Substitutions in a minibinder against a Pediococcus HicB-like antitoxin

The target is the HicB-like antitoxin of toxin-antitoxin system domain-containing protein from Pediococcus.

Target sequence: MKIYPAVYSVRNDLVELIVPDFPGMLIEGKTLVEATEKAEKLITSQLKMPEPSDMKNTHLVEGEHMIMLPINEYSGKNTKRIRRNVTIPQYLNDWAKQSGINVSQVLTEALDQKFKTTV

Starting binder sequence: SEENVQEARSIAFKIFQEIAPAMIEKAEEEGEDLRESIVVQDSDGNEYLATLTYDVDTGIMEADLKLIKESENN

The two are predicted to dock like this:
Amino acid sequence: MKIYPAVYSVRNDLVELIVPDFPGMLIEGKTLVEATEKAEKLITSQLKMPEPSDMKNTHLVEGEHMIMLPINEYSGKNTKRIRRNVTIPQYLNDWAKQSGINVSQVLTEALDQKFKTTV
Amino acid sequence: SEENVQEARSIAFKIFQEIAPAMIEKAEEEGEDLRESIVVQDSDGNEYLATLTYDVDTGIMEADLKLIKESENN
Repeated sequence: MKIYPAVYSVRNDLVELIVPDFPGMLIEGKTLVEATEKAEKLITSQLKMPEPSDMKNTHLVEGEHMIMLPINEYSGKNTKRIRRNVTIPQYLNDWAKQSGINVSQVLTEALDQKFKTTV
Repeated sequence: SEENVQEARSIAFKIFQEIAPAMIEKAEEEGEDLRESIVVQDSDGNEYLATLTYDVDTGIMEADLKLIKESENN
């Protein structure tokens, strides 16, 4: 996951989003959610993903806002996250909590591996 | 000054880039929004409160920077 700083402003009921690490990338959307989804698509379609900058040379003016865009380098697929309740044996749940295991990540990796081996 | 604010923002963003993956993961696991704040200093000793918020429903991660203490050496 790479996390890019970005700047947005609201103008004429449109959100304009700029991602400085991708020169010339200007995105418009009706909402911030729409603009960020478009940015994710454009960024993940790139042949190369540069290292995120710290925006040292970027000036914010009044009306501009800072966000950070978390980009999953594998997100060329339908990656909308869906909340799902699951039931697992208690001894595994207790062990995962003690060990600091990210259960959502383990589940995602396991499903992805099964997906890849089914076709 | 604008240069001092830009310096503080750069410092905060480097830190936020490091913590954001864990913050997103925790928010998604708990199903709740999260907020993290840190204090950063510019080279003149001014202190800023940098805040990173994550909205679990929209996936929007916003950053903010606010001057909280001016250096007495200025």

All structures and binding effects here are computed rather than measured.

1. Ser10Tyr/Ala63Trp. In the binder's helix, Ser10 hydrogen-bonds to target Asp54 and touches Lys56; in its third strand, Ala63 pairs backbones with target Met66. If the binder takes on both substitutions, its engagement will likely be preserved, and the starting design remains the parent sequence. Trp63 spreads over target Met55, Met66, Ile67 and Met68, but Asp54 loses its hydrogen bond and its salt bridge to binder Lys14. The gains and losses may cancel.

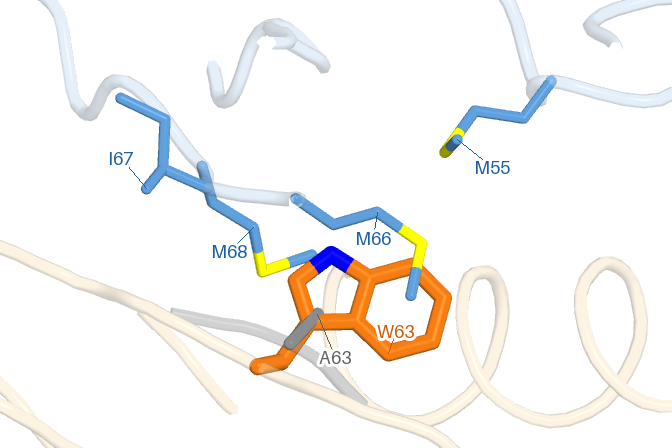
Ala63Trp by target Met55, Met66, Ile67 and Met68, with the old side chain gray, the new orange and target residues blue. Here and below, any dashes link polar atoms that lie close in one sampled model; the discussion ignores those that don't recur across predictions.

2. Ala20Leu/Glu25Ile/Glu30Lys/Glu62Asp. Of the three helix residues, only Ala20 reaches the target, grazing Ile3; strand residue Glu62 hydrogen-bonds to target Tyr8 and rests against Ile67. This mutant is predicted to associate far less readily than the parent sequence. Leu20 meets Ile3, but Asp62 loses Tyr8, and binder Ala63 loses its backbone pairing. A loosened strand may be responsible.

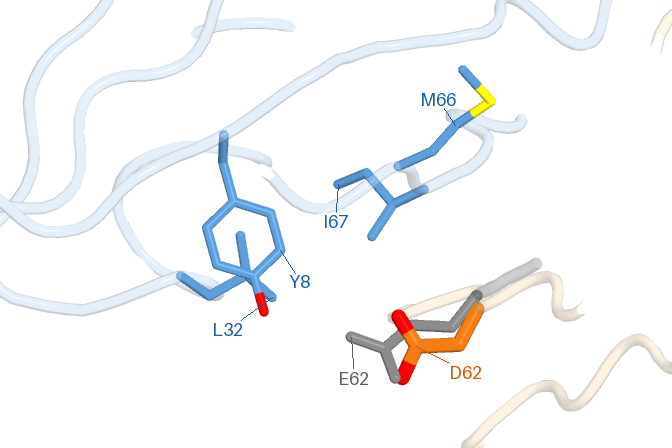
Glu62Asp by target Tyr8, Leu32, Met66 and Ile67.

3. Glu30Val/Glu62Met. Glu30 has no lasting contact, while Glu62 holds target Tyr8 and Ile67. The modelled binder appears to bind about as tightly. Met62 lies against both residues, suggesting that a long nonpolar side chain can stand in for the hydrogen bond.

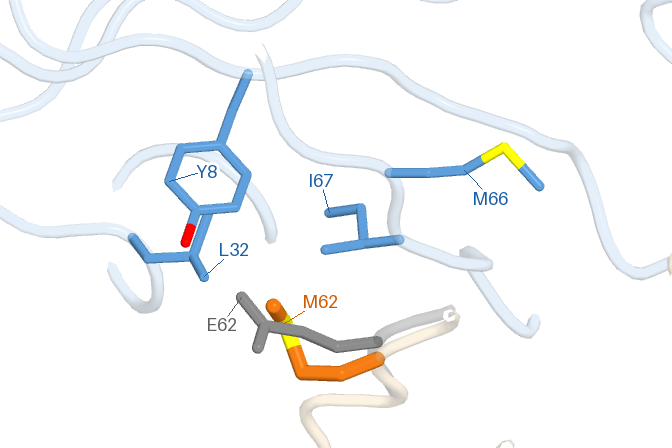
Glu62Met by target Tyr8, Leu32, Met66 and Ile67.

4. Arg9Met/Glu30Asp. Helix residue Arg9 leans on target Leu60, and Glu30 is off the interface. Predicted affinity stays about where it was. Met9 only brushes target Leu60 and Met66, so the arginine's packing seems dispensable.

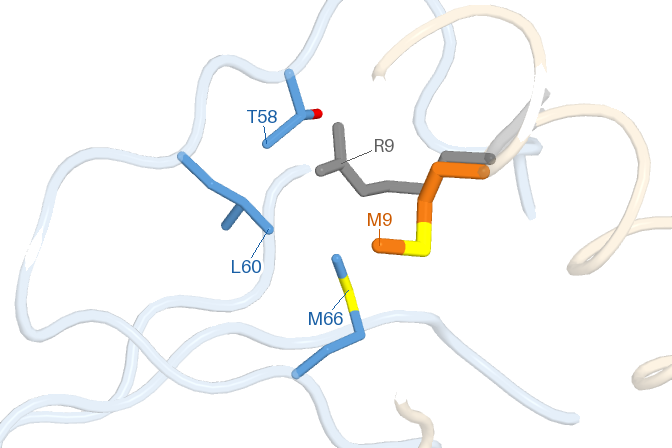
Arg9Met by target Thr58, Leu60 and Met66.

5. Ser10Met/Ala20Phe/Glu29Trp/Ala63Met. Ser10 bonds to target Asp54, Ala20 grazes target Ile3, Ala63 pairs with target Met66, and helix residue Glu29 is free. The target is expected to be engaged worse than by the parent sequence. Phe20 contacts Ile3 and Met63 keeps the pairing, but Asp54 loses both polar partners, perhaps without the compensation seen in mutant 1.

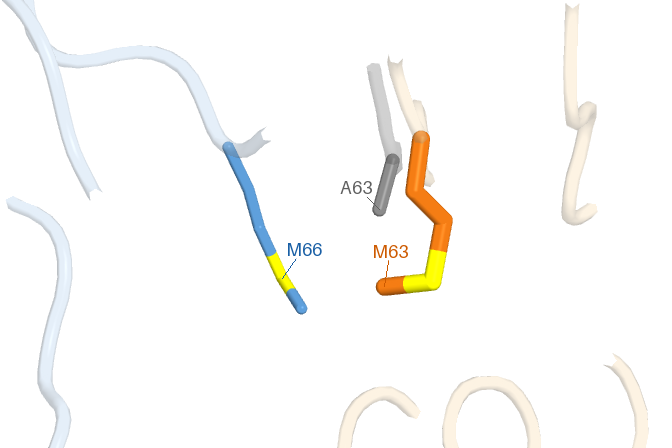
Ala63Met by target Met66.

6. Glu29Pro/Glu30Asp. Neither helix glutamate holds a steady contact. Per the model, binding moves neither up nor down. The replacements also stay clear of the target, which may be why even helix-breaking proline is tolerated.

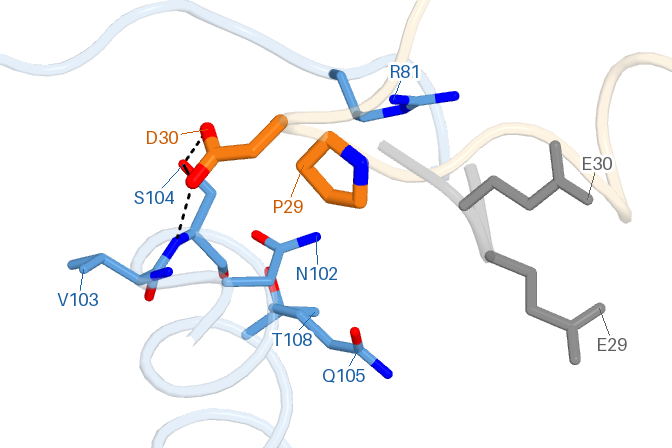
Glu29Pro/Glu30Asp near target Arg81, Asn102 and Ser104, with the old binder overlaid on the new pose.

7. Lys14Arg/Glu32Arg. Helix residue Lys14 forms a salt bridge with target Asp54, and loop residue Glu32 has no stable partner. If the binder takes on this pair, engagement will likely be enhanced, and it becomes the parent sequence. Arg14 keeps the bridge, binder Arg9 bonds to the backbone of target Thr58, and binder Gln17 and Ala20 settle against target Ile3. Arginine's broad charged group may seat the helix better, though Arg32 could contribute through charge without making contact.

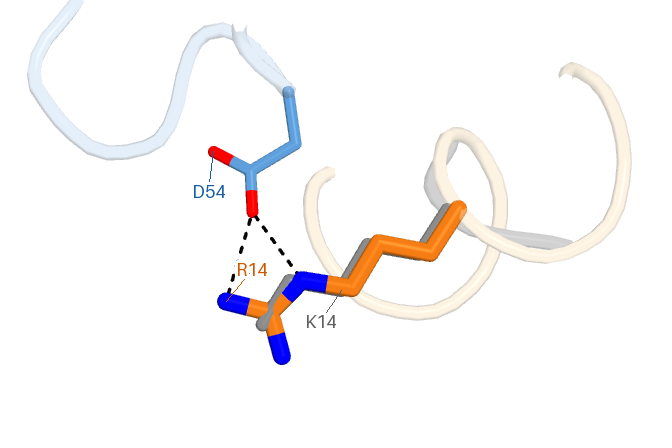
Lys14Arg by target Asp54.

8. Ser10Tyr/Ala63Val. Ser10 still bonds to target Asp54, and Ala63 to target Met66. Computed affinity falls. Val63 adds contact with target Met68, but Asp54 loses its hydrogen bond and salt bridge, and binder Arg9 releases target Thr58. Since Tyr10 is tolerated alongside Trp63, the smaller valine may compensate less, although the parent sequence also differs.

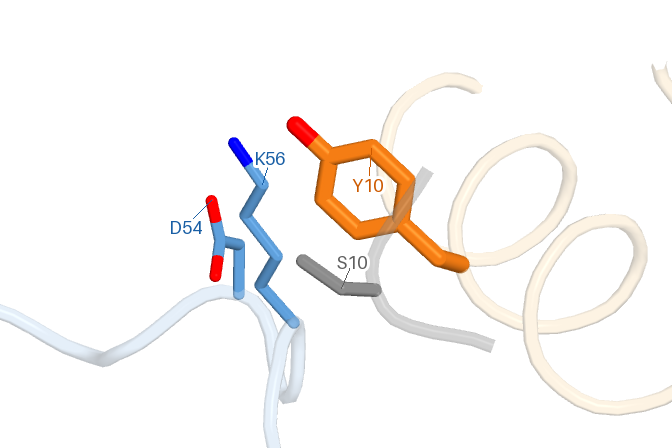
Ser10Tyr by target Asp54 and Lys56.

9. Gln6Asp/Gln17Ile/Ala20Phe/Pro21Lys. Along the helix, Gln6 skims the target loop around Thr58, Gln17 bonds to the backbones of target Ile3 and Ser53, and Ala20 and Pro21 touch target Ile3 and Met1, respectively. The target is predicted to be engaged far worse. No reliable complex emerges, so contacts cannot explain this, though isoleucine cannot make glutamine's side-chain hydrogen bonds.

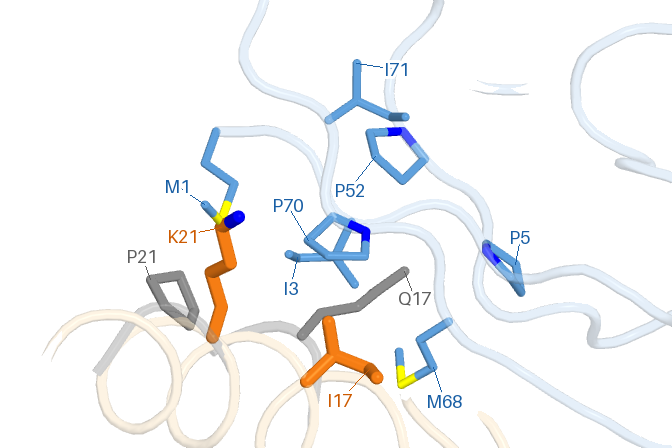
Gln17Ile/Pro21Lys overlaid on the earlier pose, by target Met1, Ile3 and Met68.

10. Gln6Tyr/Ser10Asn/Ile60Glu/Ala63Lys. Gln6 skims the target loop, Ser10 and Ala63 bond to target Asp54 and Met66, and strand residue Ile60 nestles against target Leu32, Val33 and Thr36. Per the model, binding moves sharply downward. The binder's placement is uncertain; putting a charge against that largely nonpolar helix patch is one plausible cause among four.

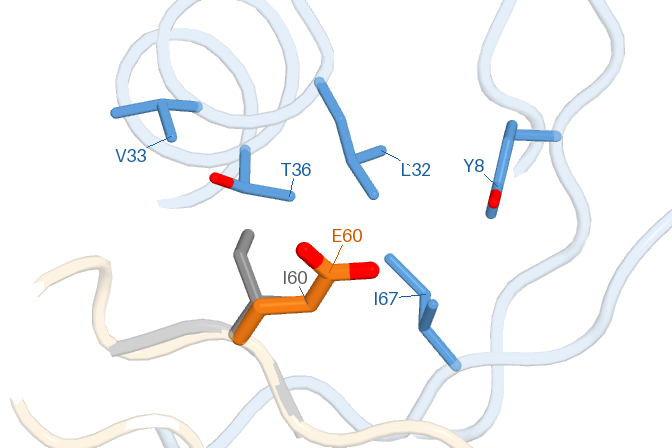
Ile60Glu overlaid on the earlier pose, by target Leu32, Val33 and Thr36.

11. Phe16Val/Thr58Trp. Helix residue Phe16 touches target Met68, and the binder's loop residue Thr58 touches target Val33. With these substitutions, engagement will likely be severely impaired. There is no dependable pose to interpret. Valine might leave a cavity or tryptophan might crowd Val33, but their effects cannot be separated.

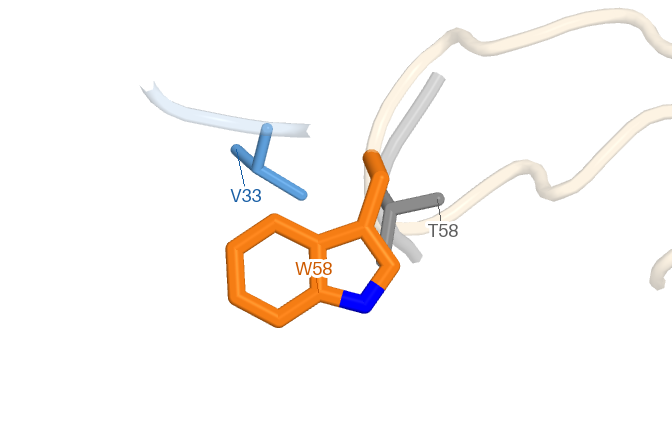
Thr58Trp overlaid on the earlier pose, by target Val33.

12. Arg9Glu/Arg14Tyr. Arg9 bonds to the backbone of target Thr58 and touches Leu60 and Met66, while Arg14 bridges to target Asp54. This mutant is expected to associate far less readily. Glu9 only grazes Leu60, and Tyr14 loses steady contact. Removing two polar anchors and adding negative charge probably suits this aspartate-bearing loop poorly.

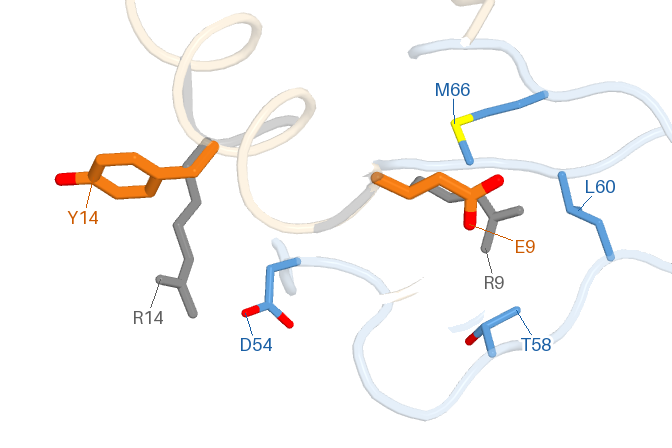
Arg9Glu/Arg14Tyr by target Asp54, Thr58, Leu60 and Met66.

13. Ser10Glu/Gln17His. Ser10 bonds to target Asp54, and Gln17 to the backbones of target Ile3 and Ser53. In the prediction, the binder appears to bind about as tightly. Glu10 retains only target Lys56, but His17 keeps the Ser53 bond and fits against target Pro5, Asp54 and Met68, possibly offsetting the loss.

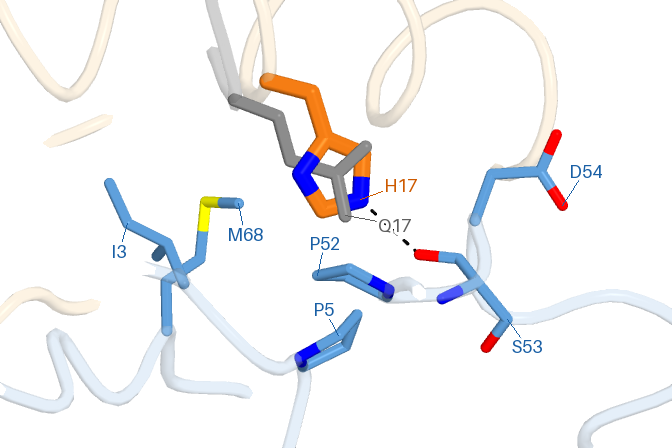
Gln17His by target Ile3, Pro5, Ser53, Asp54 and Met68.

14. Phe13Val/Thr58Ser. Helix residue Phe13 covers target Pro5, Asp54, Met55, Met66 and Met68, and binder Thr58 touches target Val33. Predicted affinity rises, making this the parent sequence. Val13 keeps Pro5, Asp54 and Met66, Ser58 hardly reaches Val33, and binder Gln6 gains a bond to the backbone of target Lys56. A smaller residue 13 may let the helix settle better, but neither substitution is tested alone.

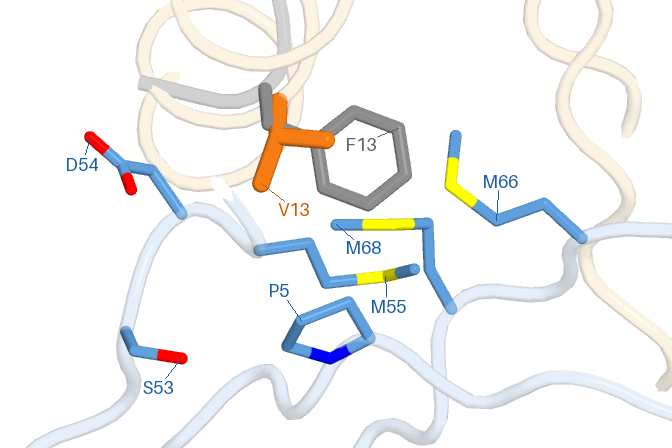
Phe13Val by target Pro5, Asp54, Met55, Met66 and Met68.

15. Glu2Ser/Gln6Met/Arg9Gln/Asp64Asn. Helix residue Glu2 brushes target His59 and Leu60, Gln6 bonds to the target backbone at Met55, Lys56 and Thr58, Arg9 touches target Leu60 and Met66, and strand residue Asp64 is free. Per the model, binding moves upward, and all four are carried forward. Met6 lies on target Thr58 and His59, while Gln9 takes over the bonds to Met55 and Thr58. This exchange of roles may explain the gain, as Ser2 and Asn64 make little or no contact.

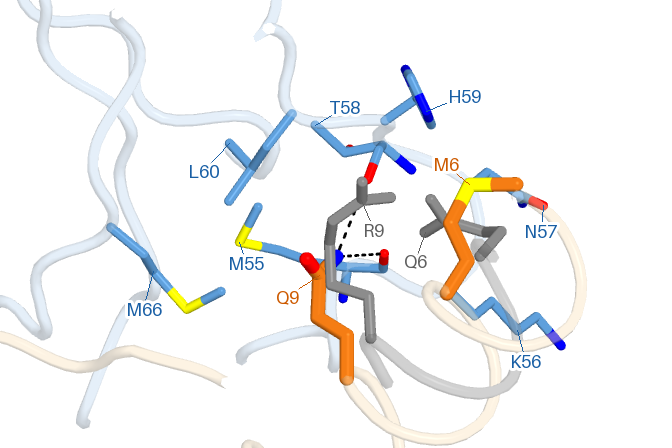
Gln6Met/Arg9Gln by target Met55, Thr58, His59 and Met66.

16. Val13Ile/Met61Glu. Val13 sits on target Pro5, Asp54 and Met66; strand residue Met61 pairs backbones with target Met68 and packs against it. The target is expected to be engaged far worse. Both replacements keep those contacts and Ile13 adds target Met55, whose bond to binder Gln9 is lost. These small shifts hardly explain the drop. Since bulkier phenylalanine also fits at 13, I suspect the cost of a charge beside Met68.

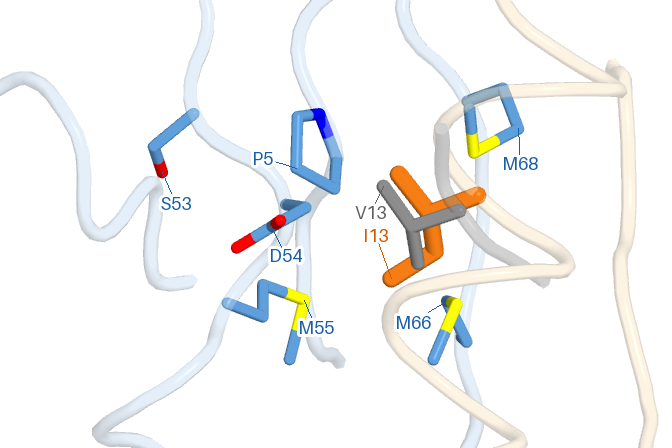
Val13Ile by target Pro5, Asp54, Met55 and Met66.

17. Gln9Ile/Pro21Glu/Ile24Gly/Glu29Gln. On the helix, Gln9 bonds to the target loop, Pro21 touches target Met1 and Ile3, Ile24 touches target Pro70, and Glu29 grazes target Asn102. If the binder takes on these four, engagement will likely be impaired. Ile9 keeps only target Met66, Glu21 only Met1, and Gly24 nothing. Lost hydrogen bonds, thinner packing and glycine's flexibility could all contribute.

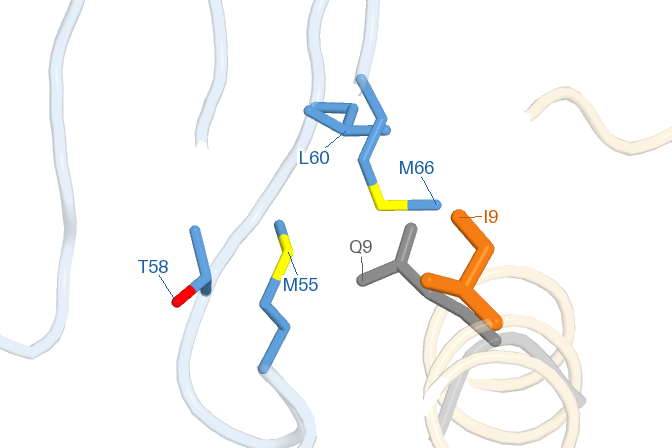
Gln9Ile by target Met55, Thr58, Leu60 and Met66.

18. Glu29Leu/Asp57His. Glu29 and loop residue Asp57 just reach target Asn102 and Arg83, respectively. This mutant is predicted to associate about as readily as the parent sequence. Both faint contacts disappear, suggesting that they matter little.

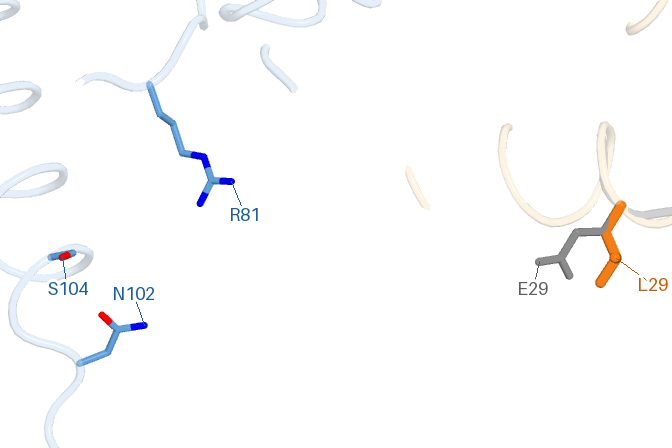
Glu29Leu near target Arg81, Asn102 and Ser104.

19. Gln9Val/Ile24Trp/Leu52Trp/Glu62Asn. Gln9 bonds to the target loop, Ile24 touches target Pro70, second-strand Leu52 grazes target Met68, and Glu62 bonds to target Tyr8. The modelled binder appears to bind far less tightly. Without a trustworthy pose the cause stays open, though two tryptophans could overcrowd the interface or the fold.

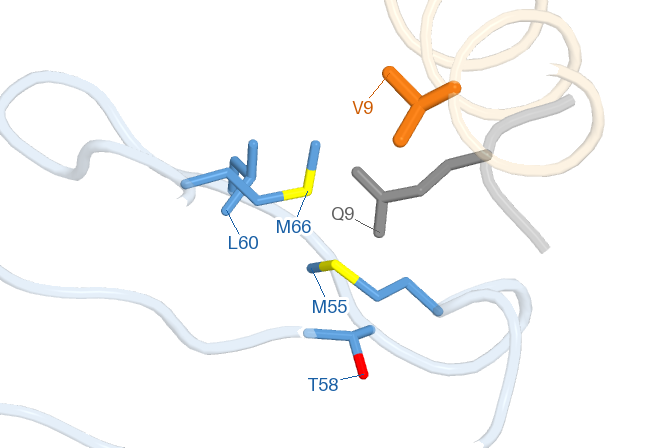
Gln9Val by target Met55, Thr58, Leu60 and Met66.

The best design is mutant 15, which also carries the substitutions of mutants 7 and 14 and is predicted to bind far better than the start.

Final sequence: SSENVMEAQSIAVRIFQEIAPAMIEKAEEEGRDLRESIVVQDSDGNEYLATLTYDVDSGIMEANLKLIKESENN

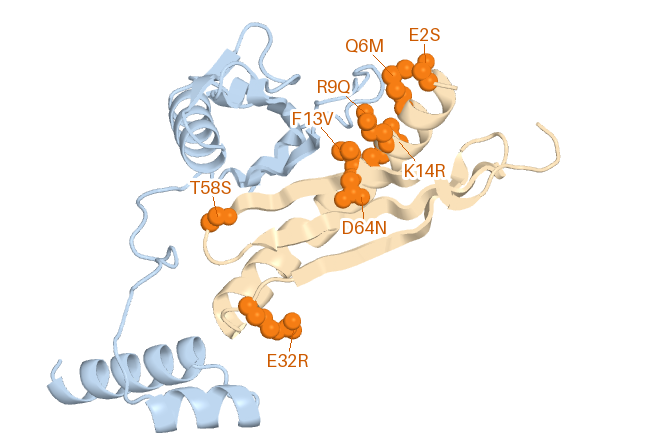
The final complex, with the target pale blue, the binder pale orange and side chains that differ from the start as orange spheres.

The predictions favor a binder strand paired with the backbones of target Met66 and Met68. On that strand, they favor nonpolar Ile60 against target Leu32, Val33 and Thr36, nonpolar Met61 against target Met68, and a long residue 62, glutamate or methionine, reaching target Tyr8.

On the binder helix, they favor Met6 for packing and Gln9 for hydrogen bonds along the target loop, small polar Ser10 and positive Arg14 at target Asp54, and compact Val13 by target Pro5 and Met66. Position 17 suits a hydrogen-bond donor, glutamine or histidine, while nonpolar Ala20, Pro21 and Ile24 cover target Ile3, Met1 and Pro70. Binder positions 29 and 30 tolerate variety.

The changes to avoid, each seen only alongside others, are acidic residues at binder positions 9, 60 or 61, loss of the positive charge at 14, a shortened residue 62, glycine at 24, and added bulk at 20, 24, 52 or 58.